Here is our target, a sequence from the lamiid disease resistance protein RPM1: MIQLRHFKTNASATLSKIAKISKGGEQIQTLGTISPESCREDVFSKARNLKKLGVRGKLAWLLENKKGSFDSLGKLGNLEKLKLINDIILCSGAERQLRGLPPAYKFPIKLRSLTLCDTSLDWEHMSVLASLDKLEVLKLKDKAFWGETWEATDGGFRHLEVLHIGRTNLKFTYNPPKNPAT

And here is our starting minibinder, 92 residues long: MARKIVINPPPSAKGSPPKRVIYEFDPSDTLRLSRNENGDLVITITGPDGRTLILTFLQDGRLRVRDTDDPNKPVFDPLWVESIEIVFKKDR

Let's walk around the site. Every target residue I name is numbered above 100, and the lower numbers belong to the binder. Two binder strands pair with the target through backbone hydrogen bonds. On strand 3, Leu31 and Leu33 pair with Ala152 and Trp150. On strand 7 and just beyond it, Ile84, Ile86 and Phe88 pair with Ile165, Leu163 and Glu161. Meanwhile Leu33, Leu41 and Phe57 cover a hydrophobic patch that includes the target's Trp123 and Ile165.

Each design mutates the best one so far, which I'll call the parent sequence. All structures and effects on binding are computed predictions, not measurements.

We begin with p.Ser12Asp, p.Glu85Asp and p.Lys90Arg, which together are predicted to strengthen binding. Loop positions 12 and 90 make no steady contact before or after. On strand 7, Asp85 rests against the target's Val162 as glutamate does and adds a hydrogen bond to His164, while binder Ser83 loses its packing on that histidine. The shorter acid may place its carboxylate better, though we can't separate the three mutations. This becomes the parent sequence.

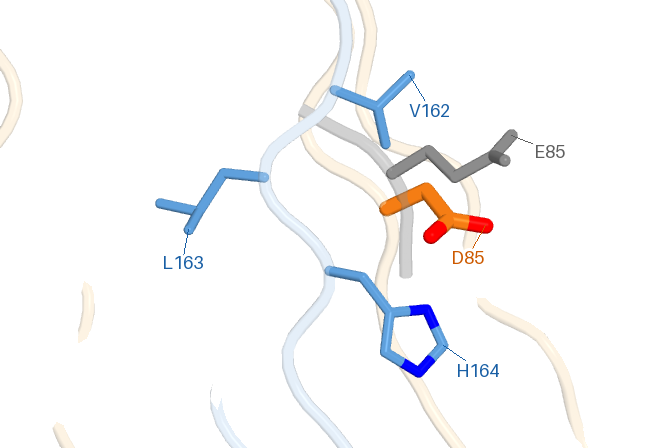
Here is p.Glu85Asp beside target Val162, Leu163 and His164, with the old side chain gray, the new one orange and target residues blue. Each close-up shows one of several predicted models, with close polar atoms joined by dashes; some don't hold up in repeat predictions, and the text doesn't count them.

Next come p.Leu31Trp and p.Val87Arg, and the modelled interaction gets much weaker. Trp31 keeps leucine's contacts with Ala152 and spreads onto Trp150 and Leu163. On strand 7, Val87 only grazes Glu161, and arginine merely brushes that residue and Val162. Perhaps the indole is too bulky here, but the contacts don't explain the loss. Notice that touching more of the target need not help. We keep neither mutation.

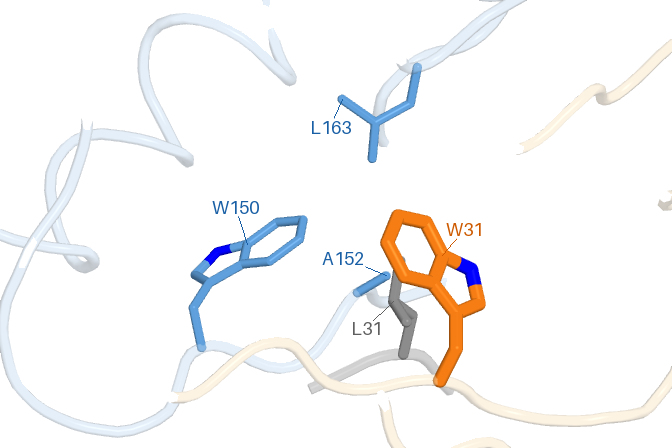
The p.Leu31Trp mutation is shown among target Trp150, Ala152 and Leu163.

Now take p.Leu31Ile, p.Arg35Ile and p.Arg92Ser. This combination is expected to reduce affinity sharply. Ile31 keeps the backbone bond to Ala152 but stops packing against it, and the binder's terminal residue loses a faint touch on His159. In the parent sequence, Arg35 on strand 3 bonds to the backbone of Phe145 and lies against Trp146. Isoleucine instead meets Gly147 and Phe172 and pairs with the Glu148 backbone.

The binder shifts, and despite some new contacts, its Leu41 leaves Trp123 while Ile43 and Phe57 leave Ile165. Losing arginine's polar anchor may contribute. The parent sequence stands.

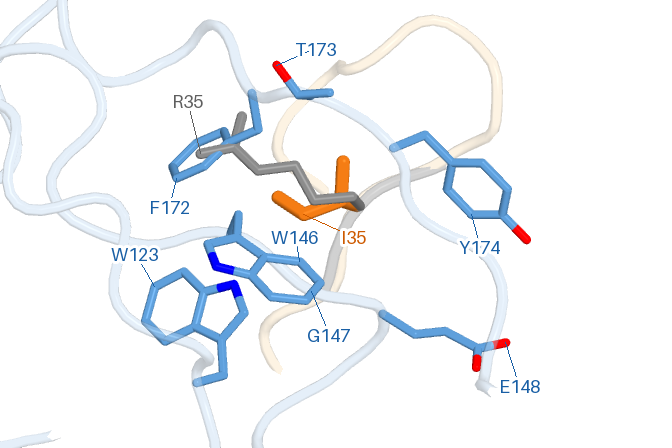
This view shows p.Arg35Ile with target residues including Trp146, Gly147, Glu148 and Phe172.

What about p.Ser34Lys alone? It is predicted to be helpful. Either residue at this strand 3 position lies against Thr149, so the differences are elsewhere. Binder Arg32 gains a salt bridge to Glu151 and Arg35 a hydrogen bond to the Asp142 backbone, although Glu82 loses a backbone bond to Arg167. Positive charge plausibly suits this acidic stretch of the target. We carry Lys34 forward.

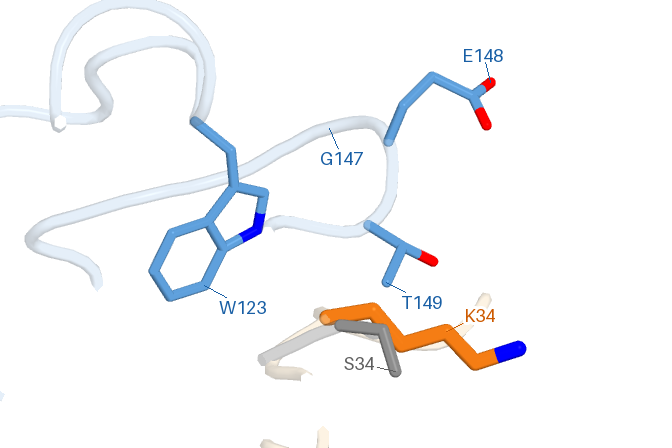
Here p.Ser34Lys appears with target Trp123, Gly147, Glu148 and Thr149.

The next design combines p.Leu31Phe, p.Gly61Val and p.Ser83Glu, and is predicted to be very harmful. Beforehand, Leu31 holds Ala152, Gly61 on strand 6 has no stable contact, and Ser83 on strand 7 skims target residues 164 to 166. Afterwards the binder can't be placed reliably, so we have no new contacts to read. The ring at 31 might crowd the interface, or replacing glycine might strain the fold. We set all three aside.

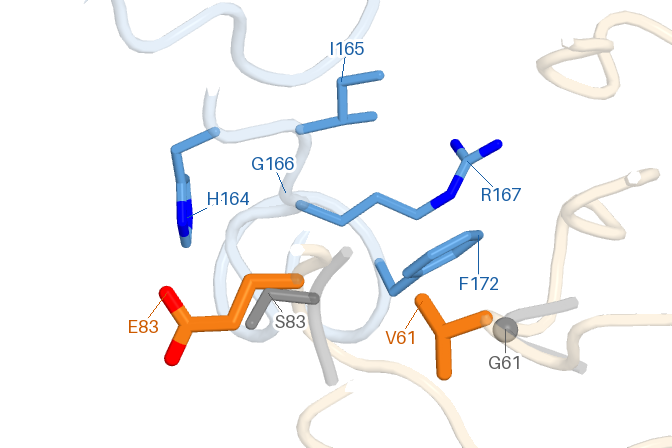
Laid onto the earlier pose, p.Ser83Glu and p.Gly61Val appear with target His164, Ile165, Gly166, Arg167 and Phe172.

With p.Ile84Trp and p.Ile86Ala, the modelled interaction becomes far weaker. These isoleucines tie strand 7 to the backbone of Ile165 and Leu163, and Ile86 also nestles against Leu163. Again, no trustworthy arrangement emerges. Isoleucine favors strands, so adding bulk at one position while trimming the other may undo the pairing. We stay with the parent sequence.

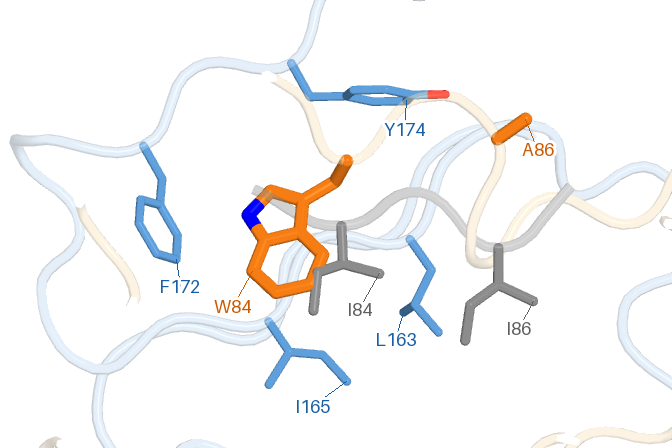
Both p.Ile84Trp and p.Ile86Ala are drawn with target Leu163, Ile165, Phe172 and Tyr174.

Then we have p.Pro78Leu and p.Lys89Asp, a pair predicted to be harmless, with no real gain. Neither original loop residue engages the target. Leu78 just reaches Ala181, Asp89 stays free, and binder Trp80 picks up packing against Pro176. These peripheral additions apparently count for little, and the mutations aren't kept.

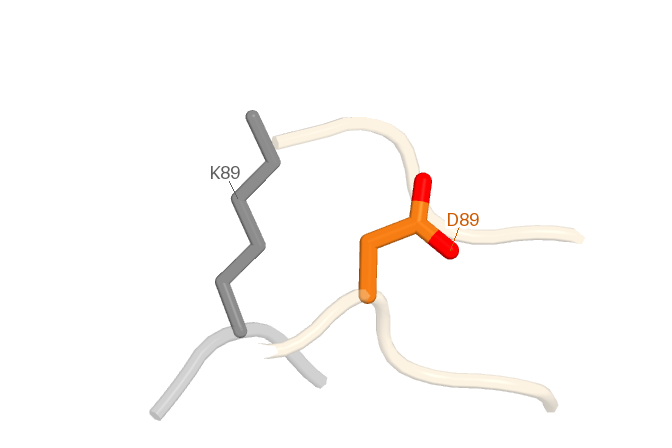
This is p.Lys89Asp, with no target residue close enough to draw.

Now consider p.Val87Arg by itself. It is predicted to weaken binding. As before, a glancing contact with Glu161 extends to Val162, with no salt bridge, and binder Gln59 gains a backbone hydrogen bond to Arg167. None of that explains the decline, though valine's branched side chain may support strand 7 better. The larger loss alongside p.Leu31Trp suggests that tryptophan carries its own cost, although the parent sequence differs. Val87 stays.

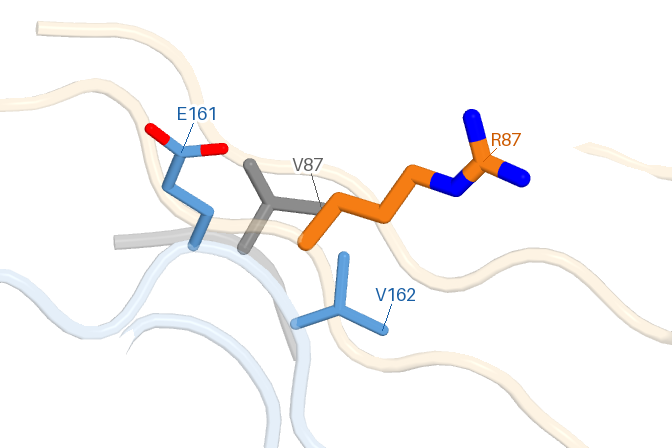
We see p.Val87Arg next to target Glu161 and Val162.

For p.Glu37Asp, expected affinity is essentially unchanged. Shortening this loop residue preserves its charge, and neither version has a lasting contact with the target. We retain the glutamate.

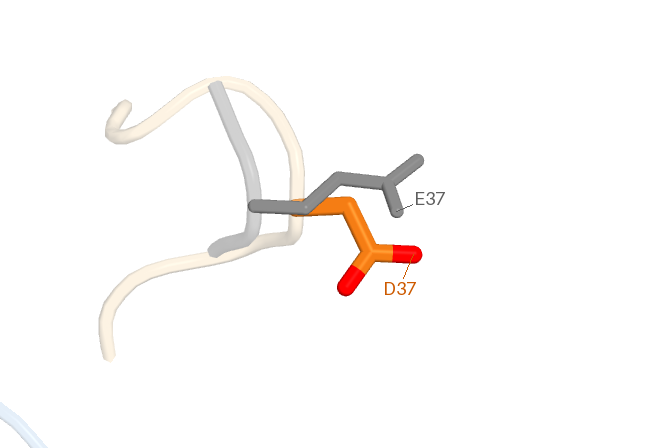
Here is p.Glu37Asp, with no target residue near enough to show.

Moving to p.Phe88Arg, we find it is predicted to weaken binding greatly. Phe88, in the loop after strand 7, lays its ring against Leu160. Arginine keeps the backbone pairing with Glu161 and leans on that residue, but trades the Leu160 packing for hydrogen bonds to the backbones of Arg158 and Leu160.

The binder moves, making some new contacts while Leu31 loses its hold on Ala152 and Thr30 leaves Glu151. I would infer that the hydrophobic ring helps seat the whole binder. Phe88 remains.

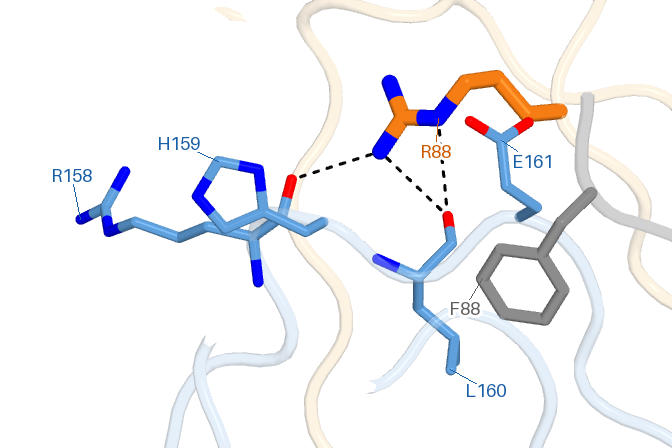
With the old binder laid onto the new pose, p.Phe88Arg is shown by target Arg158, His159, Leu160 and Glu161.

Our next pair, p.Thr30Ile and p.Gln59Asp, is expected to enhance affinity. On strand 3, Ile30 rests on Glu151 just as threonine does. In the loop, Gln59 hardly reaches Lys143 and Arg167, whereas Asp59 forms a salt bridge with Lys143 and bonds to Arg167 through its own backbone. A salt bridge that the parent sequence makes between Arg90 and Glu161 disappears. An acid facing two basic residues is an appealing explanation, but neither mutation is tested alone. Both join the parent sequence.

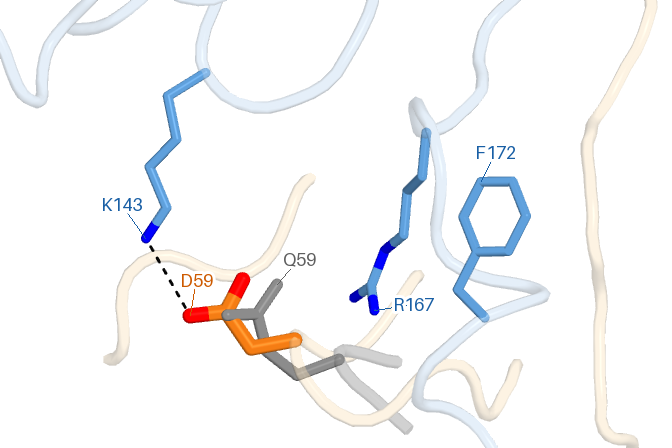
The p.Gln59Asp mutation is drawn with target Lys143, Arg167 and Phe172.

Put together p.Glu37Asp, p.Leu79Pro and p.Val87Arg, and the modelled interaction gets weaker. Loop positions 37 and 79 have no steady target partner in either form, and Arg87 again only skims Glu161 and Val162. The result matches that of Arg87 alone, though proline could contribute. Nothing carries forward.

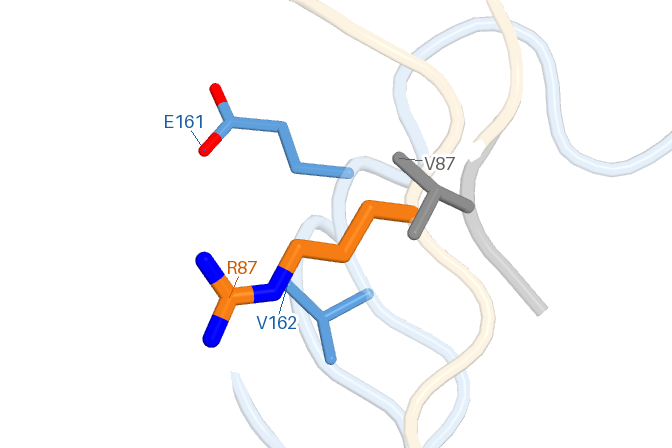
Target Glu161 and Val162 are shown beside p.Val87Arg.

Another design brings p.Pro48Lys, p.Asp60Ser and p.Trp80Ser, and it is predicted to be harmful. All three lie in loops, but only Trp80 has steady contacts, with the target's Tyr174 and Pro177. Serine loses both. A broad indole suits aromatic and proline rings, so its removal is the likeliest cause, although it isn't isolated. The parent sequence is unchanged.

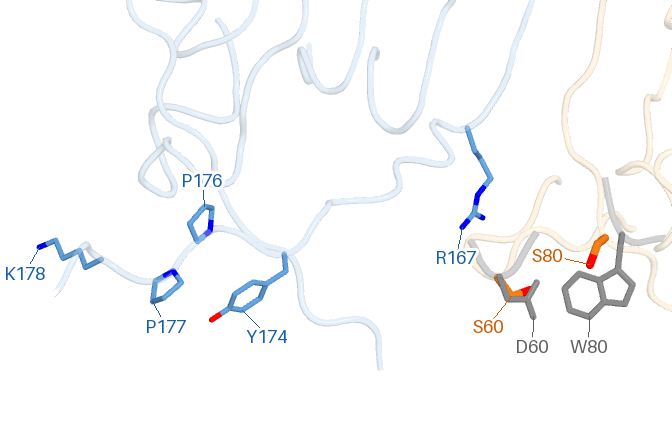
Here p.Trp80Ser and p.Asp60Ser appear with target Arg167, Tyr174, Pro176, Pro177 and Lys178.

How about p.Glu37Asp, p.Thr52Asp and p.Val87Arg? They are expected to reduce affinity. Position 52, on strand 5, stays out of steady contact, as does 37, and Arg87 makes its familiar light touches. Every design containing that arginine has a poorer prediction than its parent sequence, which makes it our main suspect. We drop this one too.

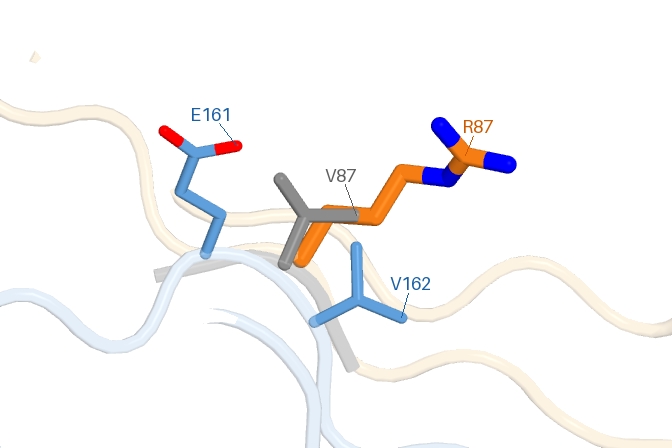
This close-up shows p.Val87Arg with target Glu161 and Val162.

Now take p.Ala13Tyr with p.Glu37Asp. Predicted binding stays about the same. Neither loop position holds the target before or after, and binder Arg35 loses its packing on Trp146 at little apparent cost. We adopt neither mutation.

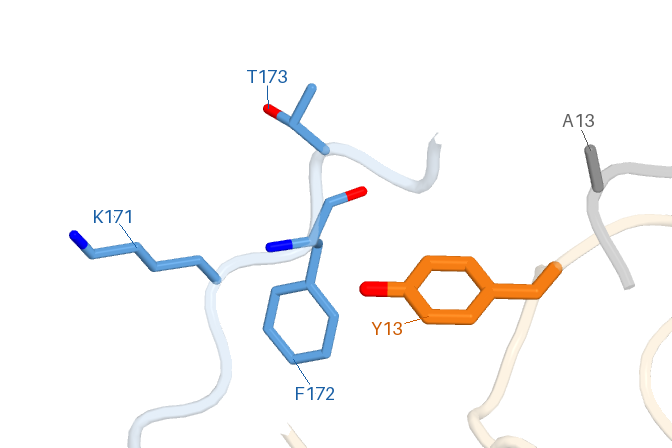
The p.Ala13Tyr mutation is shown with target Lys171, Phe172 and Thr173.

So the best design carries p.Ser12Asp, p.Thr30Ile, p.Ser34Lys, p.Gln59Asp, p.Glu85Asp and p.Lys90Arg. Its interface is confidently modelled, and its predicted binding is far better than that of the starting design.

Here is its sequence: MARKIVINPPPDAKGSPPKRVIYEFDPSDILRLKRNENGDLVITITGPDGRTLILTFLDDGRLRVRDTDDPNKPVFDPLWVESIDIVFKRDR

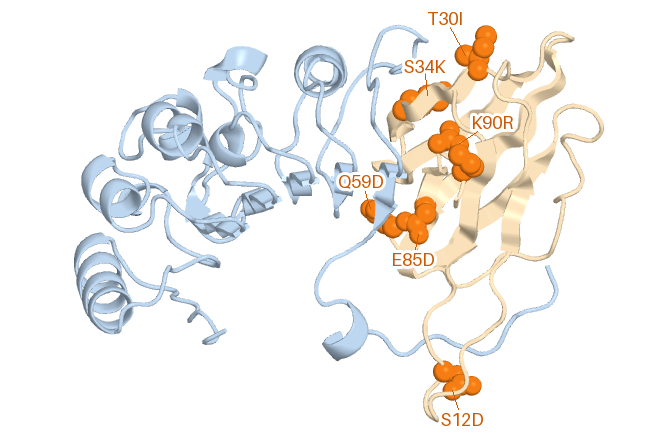
The whole final complex shows the target in pale blue, the binder in pale orange, and side chains that differ from the start as orange spheres.

What does this target want from a binder? The predictions favor backbone pairing along two edges, with aliphatic side chains at binder Leu31, Leu33, Ile84 and Ile86, and valine retained at 87. Leu41, Ile43 and Phe57 add hydrophobic cover over the target's Trp123 and Ile165, though no mutation tests them. Aromatic rings appear to suit binder position 88, against Leu160, and position 80, against Tyr174 and Pro177.

Around that core, the favored designs match the target's polar groups. Binder Arg32, Lys34 and Arg35 run along its acidic stretch, Asp59 faces Lys143 and Arg167, and Asp85 meets His164. The predictions argue against arginine at 87 or 88 and, less certainly because those mutations come in groups, against replacing Leu31, Arg35, Trp80 or the strand 7 isoleucines. In these models, extra contacts don't make up for disturbing the way the binder sits on the target.